Biochemist: The target is a histidine kinase/HSP90-like ATPase domain-containing protein from Eubacteriales.

Target sequence: MNRMSLTVPASDEWGLVVRTSLGAVGVMANLSLDVIDDLRSAVEEAFDLVTHQERLVEKVTLSCKIEDGLIHIILEAQRAPDAQACDLMDPEVAQLIIGTLVTEVKLEGDQCGIYTVKMSLPTGA

Starting antibody Fv, numbered sequentially along each chain: VH: QVQLQESGPGLVQPSQSLSITCTVSGFSLTDVFIHWVRQSPGKGLEWLGVIYLAGSSAYNAAFISRLSISKDNSKSQVFFKMNSLQTNDTAIYFCVRETDDTDALDYWGQGTLVTVSA VL: DVLMTQTPLSLPVSLGDQASISCRSSQTLQDLSGWIDLEWYLQKPGQSPKLLIYKISKRASGVPDRFSGSGSGTDFTLKISRVEAADLGVYYCFQGLFRPHTFGGGTKLEIK

In silico complex, binder last:
Amino acid sequence: MNRMSLTVPASDEWGLVVRTSLGAVGVMANLSLDVIDDLRSAVEEAFDLVTHQERLVEKVTLSCKIEDGLIHIILEAQRAPDAQACDLMDPEVAQLIIGTLVTEVKLEGDQCGIYTVKMSLPTGA
Amino acid sequence: QVQLQESGPGLVQPSQSLSITCTVSGFSLTDVFIHWVRQSPGKGLEWLGVIYLAGSSAYNAAFISRLSISKDNSKSQVFFKMNSLQTNDTAIYFCVRETDDTDALDYWGQGTLVTVSA
Amino acid sequence: DVLMTQTPLSLPVSLGDQASISCRSSQTLQDLSGWIDLEWYLQKPGQSPKLLIYKISKRASGVPDRFSGSGSGTDFTLKISRVEAADLGVYYCFQGLFRPHTFGGGTKLEIK
Repeated sequence: MNRMSLTVPASDEWGLVVRTSLGAVGVMANLSLDVIDDLRSAVEEAFDLVTHQERLVEKVTLSCKIEDGLIHIILEAQRAPDAQACDLMDPEVAQLIIGTLVTEVKLEGDQCGIYTVKMSLPTGA
Repeated sequence: QVQLQESGPGLVQPSQSLSITCTVSGFSLTDVFIHWVRQSPGKGLEWLGVIYLAGSSAYNAAFISRLSISKDNSKSQVFFKMNSLQTNDTAIYFCVRETDDTDALDYWGQGTLVTVSA
Repeated sequence: DVLMTQTPLSLPVSLGDQASISCRSSQTLQDLSGWIDLEWYLQKPGQSPKLLIYKISKRASGVPDRFSGSGSGTDFTLKISRVEAADLGVYYCFQGLFRPHTFGGGTKLEIK
């Protein structure tokens, strides 16, 4: 089973490491350069989405699996344990941007923001 | 062989806390989400929360003030803790697996009955 | 919360009959990105629920082809073309798209 996992601090500079790592995964999956660019843009948007919520985010974990002709990508925010009440958010507007860049995307969130993004797309193999 | 097994206290008094341990085998907790669902005569099946690959958790808003879910990947165990139980929390509690093969609740534990009574 | 309304609540059948179970959601079960998350579960007496259908119409591993799921928007249907004794129990629909995730109230498939 080929699953890669990478956990980084939740800051903009570490978002670069996440995007770069995913670029390498795209090469391994035989994606075209245009598709790799779209994937990196989708992950950048996902990283910004999960790190700019109302709860403090300490870390972000990228998980990637290549199986049966698909790449499965999960970006998970690890939020600080302090559970505070948040104002109601509407996460549905954010879903549209990422959905134009990948085949399937699912956002998981609550009233504080989006904390998990699942994405998938076909490999070139 | 995929298995999930809940182990809980059976009987709990009102206002006390509930702790349930889900022990899994046949897969790694780093590869799956684990959901918690309960079943009661009055409310049927209720989704309670989920723990993700890296250990972050999300909860049904009705339970968020009194519920926590955590795990230990090295022990293949998921921990469910709920405070301030009342009699209407009497239910069968399940831990349930989700994988990206289906994006659905593909394997359920046997369930553990928790009765809340004075 | 998204309400999941199942009809009928009880469905008495003879073995070999066709059975049809309806599930209606209080809002569309497709998000803005196009993700769909409607599932069917069977709970046999004394057992835990088991996955039958995911993403509206895809059969889980080991589920016979006499089970089929269909629907869109807010209206979904599970059909069993020839009911067998092993199919008896309570069927639940489920949406995993919106938080909290919610189940239907159940439909009991039982012998006339």

Structural biologist: All structures and binding changes here are computed, and none is confirmed by measurement.

Biochemist: Would light Gly96→His tighten or loosen the grip on the target?

Structural biologist: Loosen it sharply, the prediction says. This CDR-L3 glycine hydrogen-bonds through its backbone to target Lys106. With histidine, no reliable complex emerges, perhaps because there is no room for a side chain. Glycine stays.

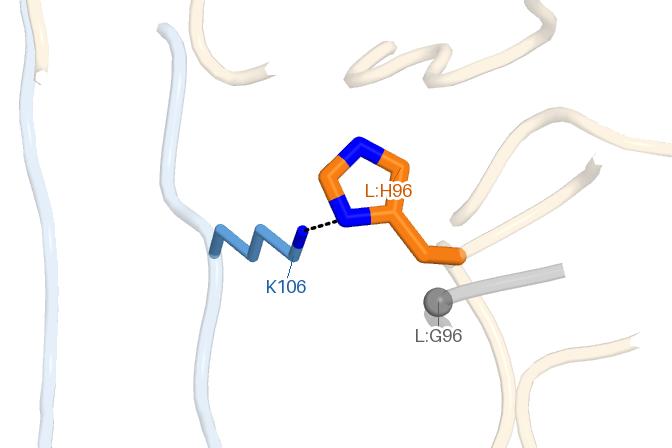
Light Gly96→His beside target Lys106, with the old side chain gray, the new one orange and target residues blue. In every panel, a dashed line is a polar contact in that particular model; only those that persist from model to model count as bonds in the text.

Biochemist: Does light Leu38→Phe weaken the interaction?

Structural biologist: No, it is predicted to tighten. Neither residue at this CDR-L1 position steadily touches the target, and light Ser33 loses its packing on target Gln95, so contacts don't explain the gain. This becomes the working design.

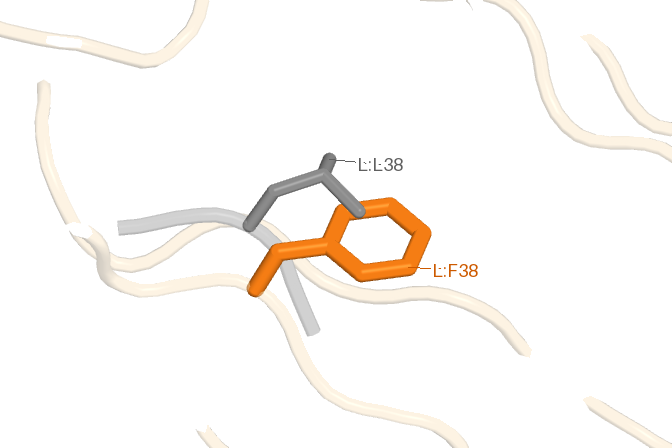
Light Leu38→Phe, with no target residue close enough to draw.

Biochemist: Should I expect heavy Leu53→Gln/light Leu32→Ser to leave binding intact, or change it?

Structural biologist: Expect a change for the worse. In CDR-H2, glutamine keeps the backbone hydrogen bond to target Glu76 but loses leucine's packing on target Ile74. In CDR-L1, serine only grazes target Glu92, where leucine packs. Either loss could matter, and both edits are dropped.

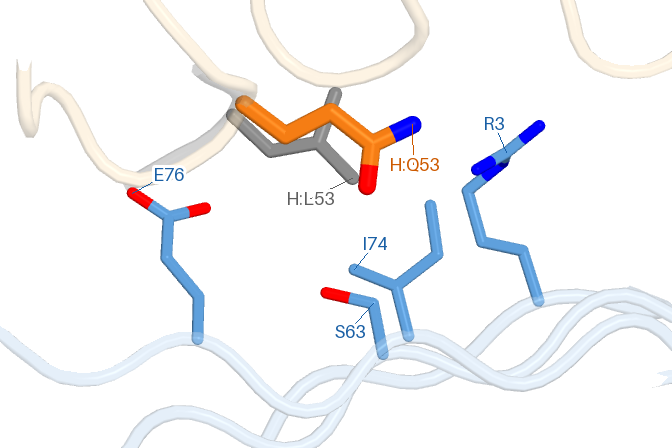
Heavy Leu53→Gln near target Ile74 and Glu76.

Biochemist: Would light Asp31→Asn/His101→Tyr tighten or loosen the grip?

Structural biologist: Tighten it, by prediction. Light position 31 trades a hydrogen bond to target Gln95 for one to the backbone of target Val105, which an amide is well suited to donate. In CDR-L3, tyrosine hydrogen-bonds to target Glu108, which histidine hardly reaches. Their shares can't be separated, and both join the working design.

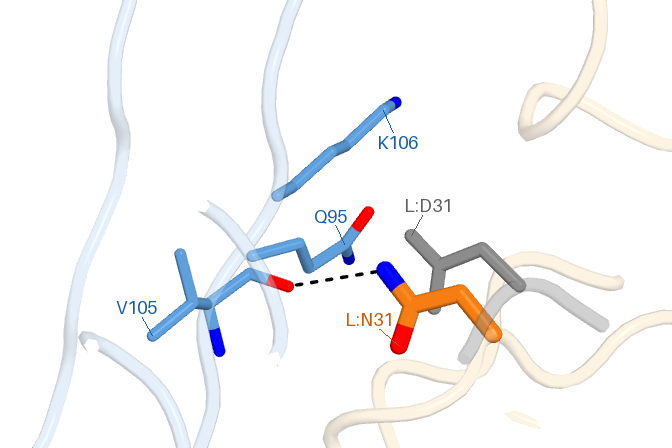
Light Asp31→Asn among target Gln95, Val105 and Lys106.

Biochemist: Does heavy Asp101→Tyr weaken the interaction?

Structural biologist: Yes, predicted binding falls steeply. This CDR-H3 aspartate forms a salt bridge with target Lys65, despite lying near the target's acidic Glu67. Tyrosine packs on target Arg3, Lys65 and His72 and hydrogen-bonds to that arginine, but apparently this cannot replace the charge pair. Aspartate stays.

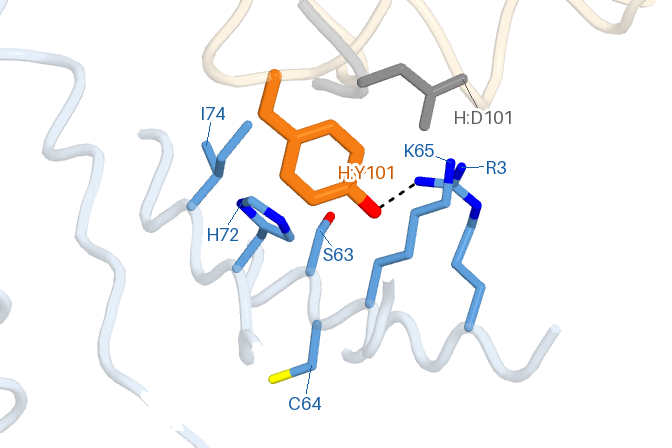
Heavy Asp101→Tyr, superposed near target Arg3, Lys65 and His72.

Biochemist: Should I expect light Asn31→Gln/Ser33→Asn to leave binding intact?

Structural biologist: No, expect it to worsen. Light Asn33 preserves serine's packing and hydrogen bond at target Val105, but light Gln31 loses asparagine's bond to that backbone and finds no steady partner. Glutamine may be too long, though the pair doesn't isolate it. Neither is kept.

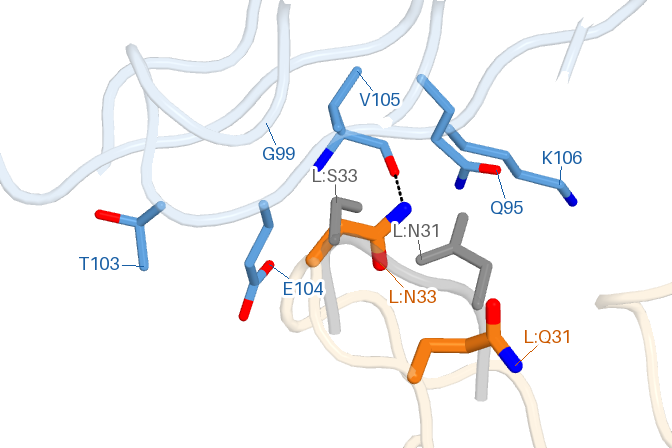
Light Asn31→Gln/Ser33→Asn around target Gln95 and Val105.

Biochemist: Would light Leu97→Ile tighten or loosen the grip?

Structural biologist: Loosen it, in the model. This CDR-L3 leucine just brushes target Lys106, and isoleucine makes no steady contact. Contacts elsewhere come and go without clearly explaining the loss. Leucine stays.

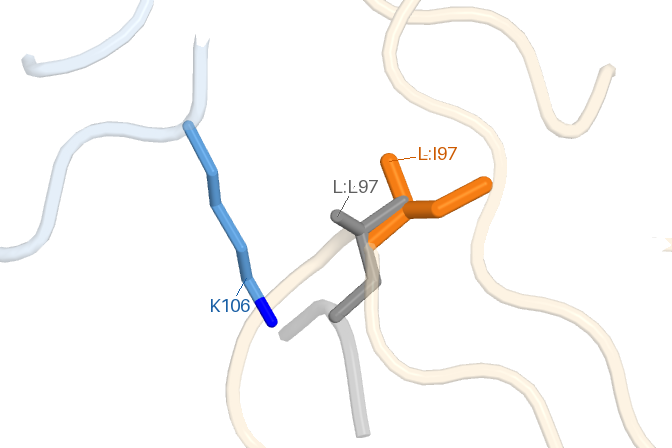
Light Leu97→Ile near target Lys106.

Biochemist: Does light Leu32→Asp weaken the interaction?

Structural biologist: Yes, it is predicted to. Leucine rests on target Glu92 and Leu96. Aspartate gives up that packing and sets a negative charge beside the glutamate, so repulsion is a likely cause. The edit is discarded.

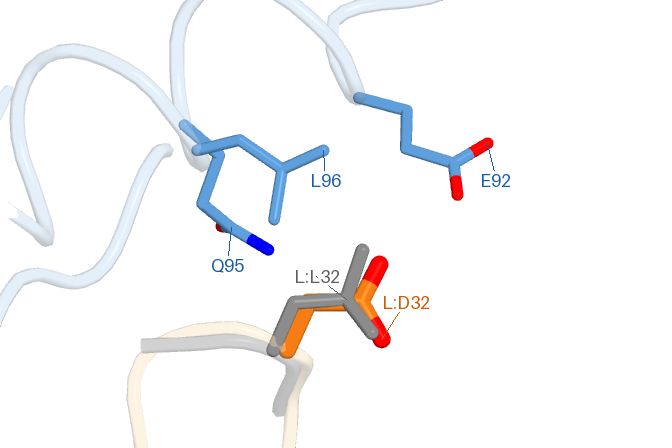
Light Leu32→Asp facing target Glu92, Gln95 and Leu96.

Biochemist: Should I expect light Gly34→Asp to preserve binding, or change it?

Structural biologist: Change it for the worse, as computed. This CDR-L1 glycine skims target Glu104, while aspartate packs on target Thr103 and bonds to it backbone to backbone. Those gains don't explain a loss; perhaps the loop needs glycine's flexibility. Glycine stays.

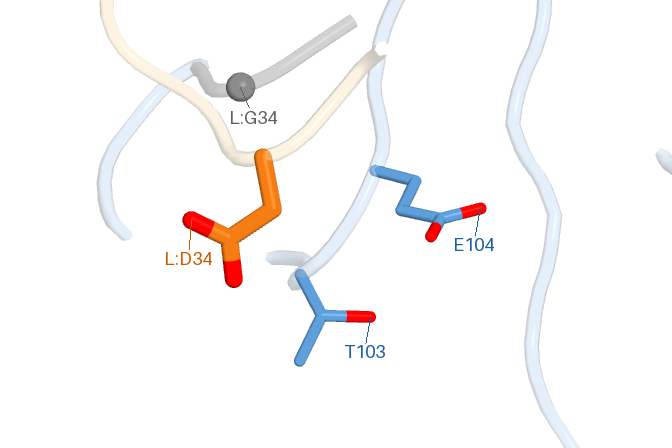
Light Gly34→Asp beside target Thr103 and Glu104.

Biochemist: Would heavy Leu53→Asp tighten or loosen the grip?

Structural biologist: Loosen it greatly, by prediction, leaving no dependable model of the complex. Leucine covers target Ile74 while its backbone binds target Glu76. A carboxylate probably suits neither the hydrophobic neighbor nor the acidic one. Leucine stays.

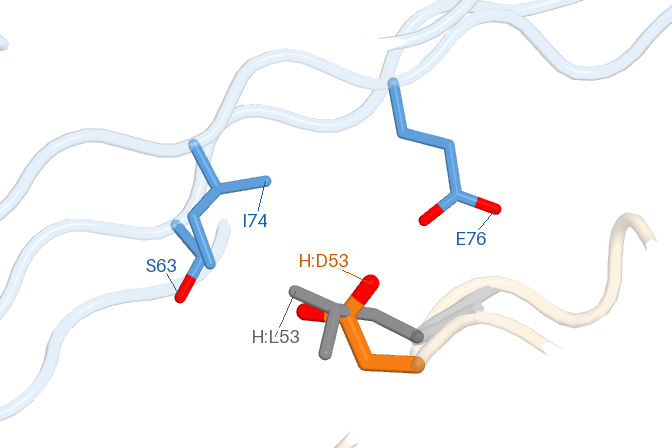
Heavy Leu53→Asp, superposed near target Ser63, Ile74 and Glu76.

Biochemist: Does light Asn31→Gly weaken the interaction?

Structural biologist: Yes, modelled binding weakens. The hydrogen bond to the backbone of target Val105 disappears, leaving a glancing touch on target Gln95. This single edit suggests that the asparagine side chain contributes, and it stays.

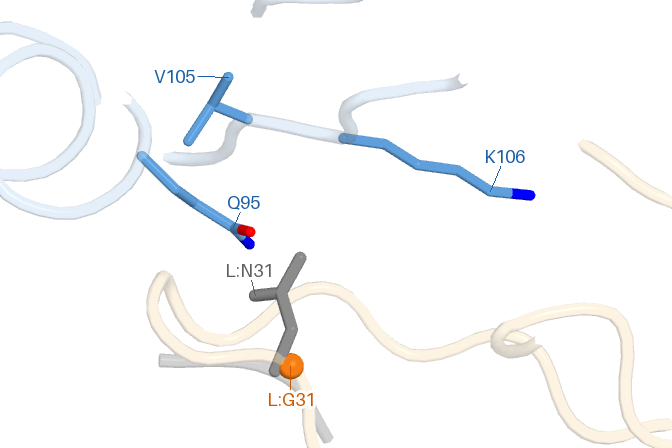
Light Asn31→Gly near target Gln95, Val105 and Lys106.

Biochemist: Should I expect light Asn31→Lys/Asp37→Tyr to leave binding intact?

Structural biologist: No, expect it to be much worse, with no trustworthy placement on the target. These CDR-L1 edits remove asparagine's bond to target Val105 and aspartate's salt bridge to target Lys106. The added lysine might also repel the target's. Neither edit can be blamed alone, and both are dropped.

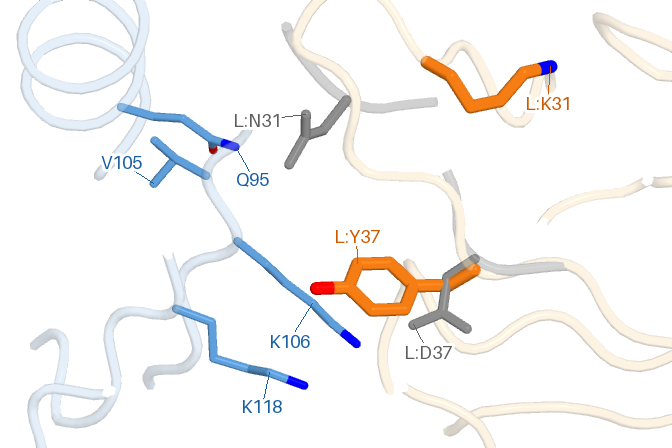
Light Asn31→Lys/Asp37→Tyr, superposed near target Val105, Lys106 and Lys118.

Biochemist: Would light Trp35→Phe tighten or loosen the grip?

Structural biologist: Loosen it, the model says. This CDR-L1 tryptophan lies across target Glu104, Val105, Lys106 and Lys118. Phenylalanine keeps only target Glu104 and Lys106, so its smaller ring seems to cover too little of these strands. Tryptophan stays.

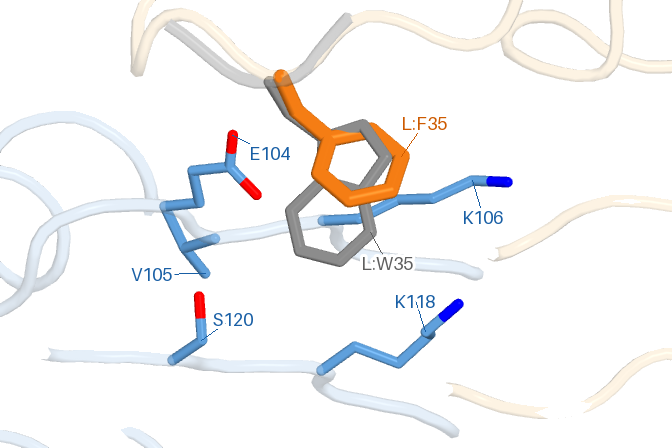
Light Trp35→Phe against target Glu104, Val105, Lys106 and Lys118.

Biochemist: Does light Arg99→Ser weaken the interaction?

Structural biologist: No, predicted binding tightens. This CDR-L3 arginine makes a salt bridge with target Glu108 and hydrogen bonds to target Tyr115 and the Gly109 backbone, whereas serine scarcely touches the target. However, heavy Tyr52 now bonds to that same backbone, and heavy Ala54 gains contacts with target Thr61 and Gln78. Removing bulk may let CDR-H2 settle closer. Serine enters the working design.

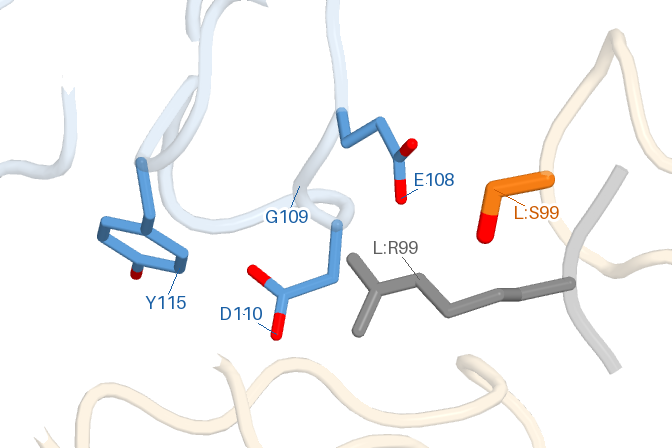
Light Arg99→Ser near target Glu108, Gly109, Asp110 and Tyr115.

Biochemist: Should I expect heavy Ala58→Asp/light Leu97→Gly to leave binding intact, or change it?

Structural biologist: Expect a large change for the worse. The CDR-H2 alanine packs on target Gly109, Asp110 and Tyr115. With both edits the antibody docks differently: aspartate pairs with target Arg55 and Arg79 but lies near target Asp110. Light position 97 moves from grazing target Lys106 to grazing the target's Gly109 to Gln111 stretch. Charge repulsion or a slacker loop could be responsible. Neither edit is kept.

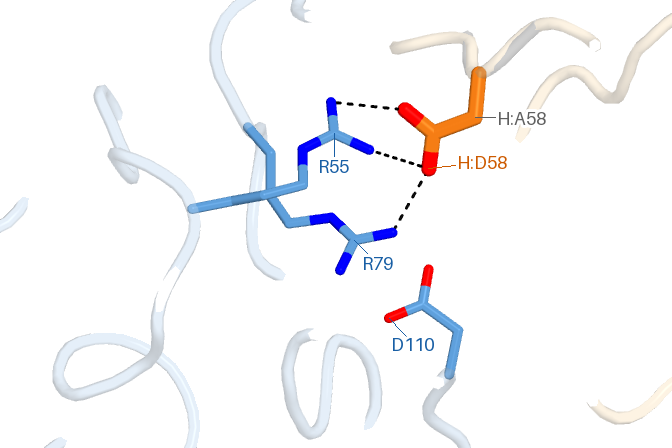
Heavy Ala58→Asp, superposed near target Arg55, Arg79 and Asp110.

Biochemist: Would light Leu32→Ser tighten or loosen the grip?

Structural biologist: Neither, likely, going by the prediction. Leucine by now only brushes target Leu96, and serine similarly skims target Gln95 and Leu96. That points toward heavy Gln53 as the problem in the earlier pair, although the surrounding design has changed. The working design stands.

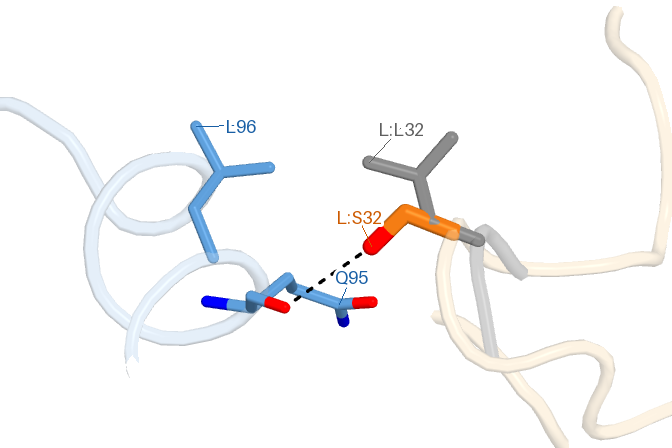
Light Leu32→Ser near target Gln95 and Leu96.

Biochemist: Which design comes out best?

Structural biologist: The one carrying light Asp31→Asn/Leu38→Phe/Arg99→Ser/His101→Tyr. It is predicted to bind far better than the start, with a confidently modelled interface.

Its sequences are: VH: QVQLQESGPGLVQPSQSLSITCTVSGFSLTDVFIHWVRQSPGKGLEWLGVIYLAGSSAYNAAFISRLSISKDNSKSQVFFKMNSLQTNDTAIYFCVRETDDTDALDYWGQGTLVTVSA VL: DVLMTQTPLSLPVSLGDQASISCRSSQTLQNLSGWIDFEWYLQKPGQSPKLLIYKISKRASGVPDRFSGSGSGTDFTLKISRVEAADLGVYYCFQGLFSPYTFGGGTKLEIK

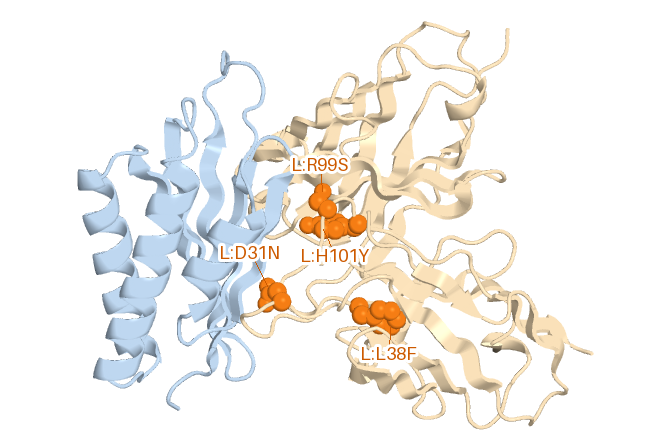
The whole final complex, with the target pale blue, the binder pale orange and side chains that differ from the start as orange spheres.

Biochemist: What does this target want from a binder?

Structural biologist: The predictions favor acidic side chains facing its basic ones: heavy Asp31, Asp100 and Asp101 at target Arg3 and Lys65, heavy Glu98 and Asp103 at target Lys118, and light Asp37 at target Lys106. Of these, only heavy Asp101 is tested alone.

They favor hydrophobic cover, with heavy Leu53 and Phe33 on target Ile74, heavy Tyr52 on target Tyr115, and light Trp35 spanning target Glu104 to Lys106. Short polar side chains, light Asn31 and Ser33, suit the backbone of target Val105, while the CDR-H2 backbone holds target Glu76. Small residues are preferred at light 34, 96 and 99.

They disfavor a polar replacement for heavy Leu53, a smaller ring at light 35, and new acids near target Glu76, Glu92 and possibly Asp110. An edit's own contacts can mislead, since light Asp34 adds some and lowers predicted binding, while light Ser99 gives up a salt bridge and improves it.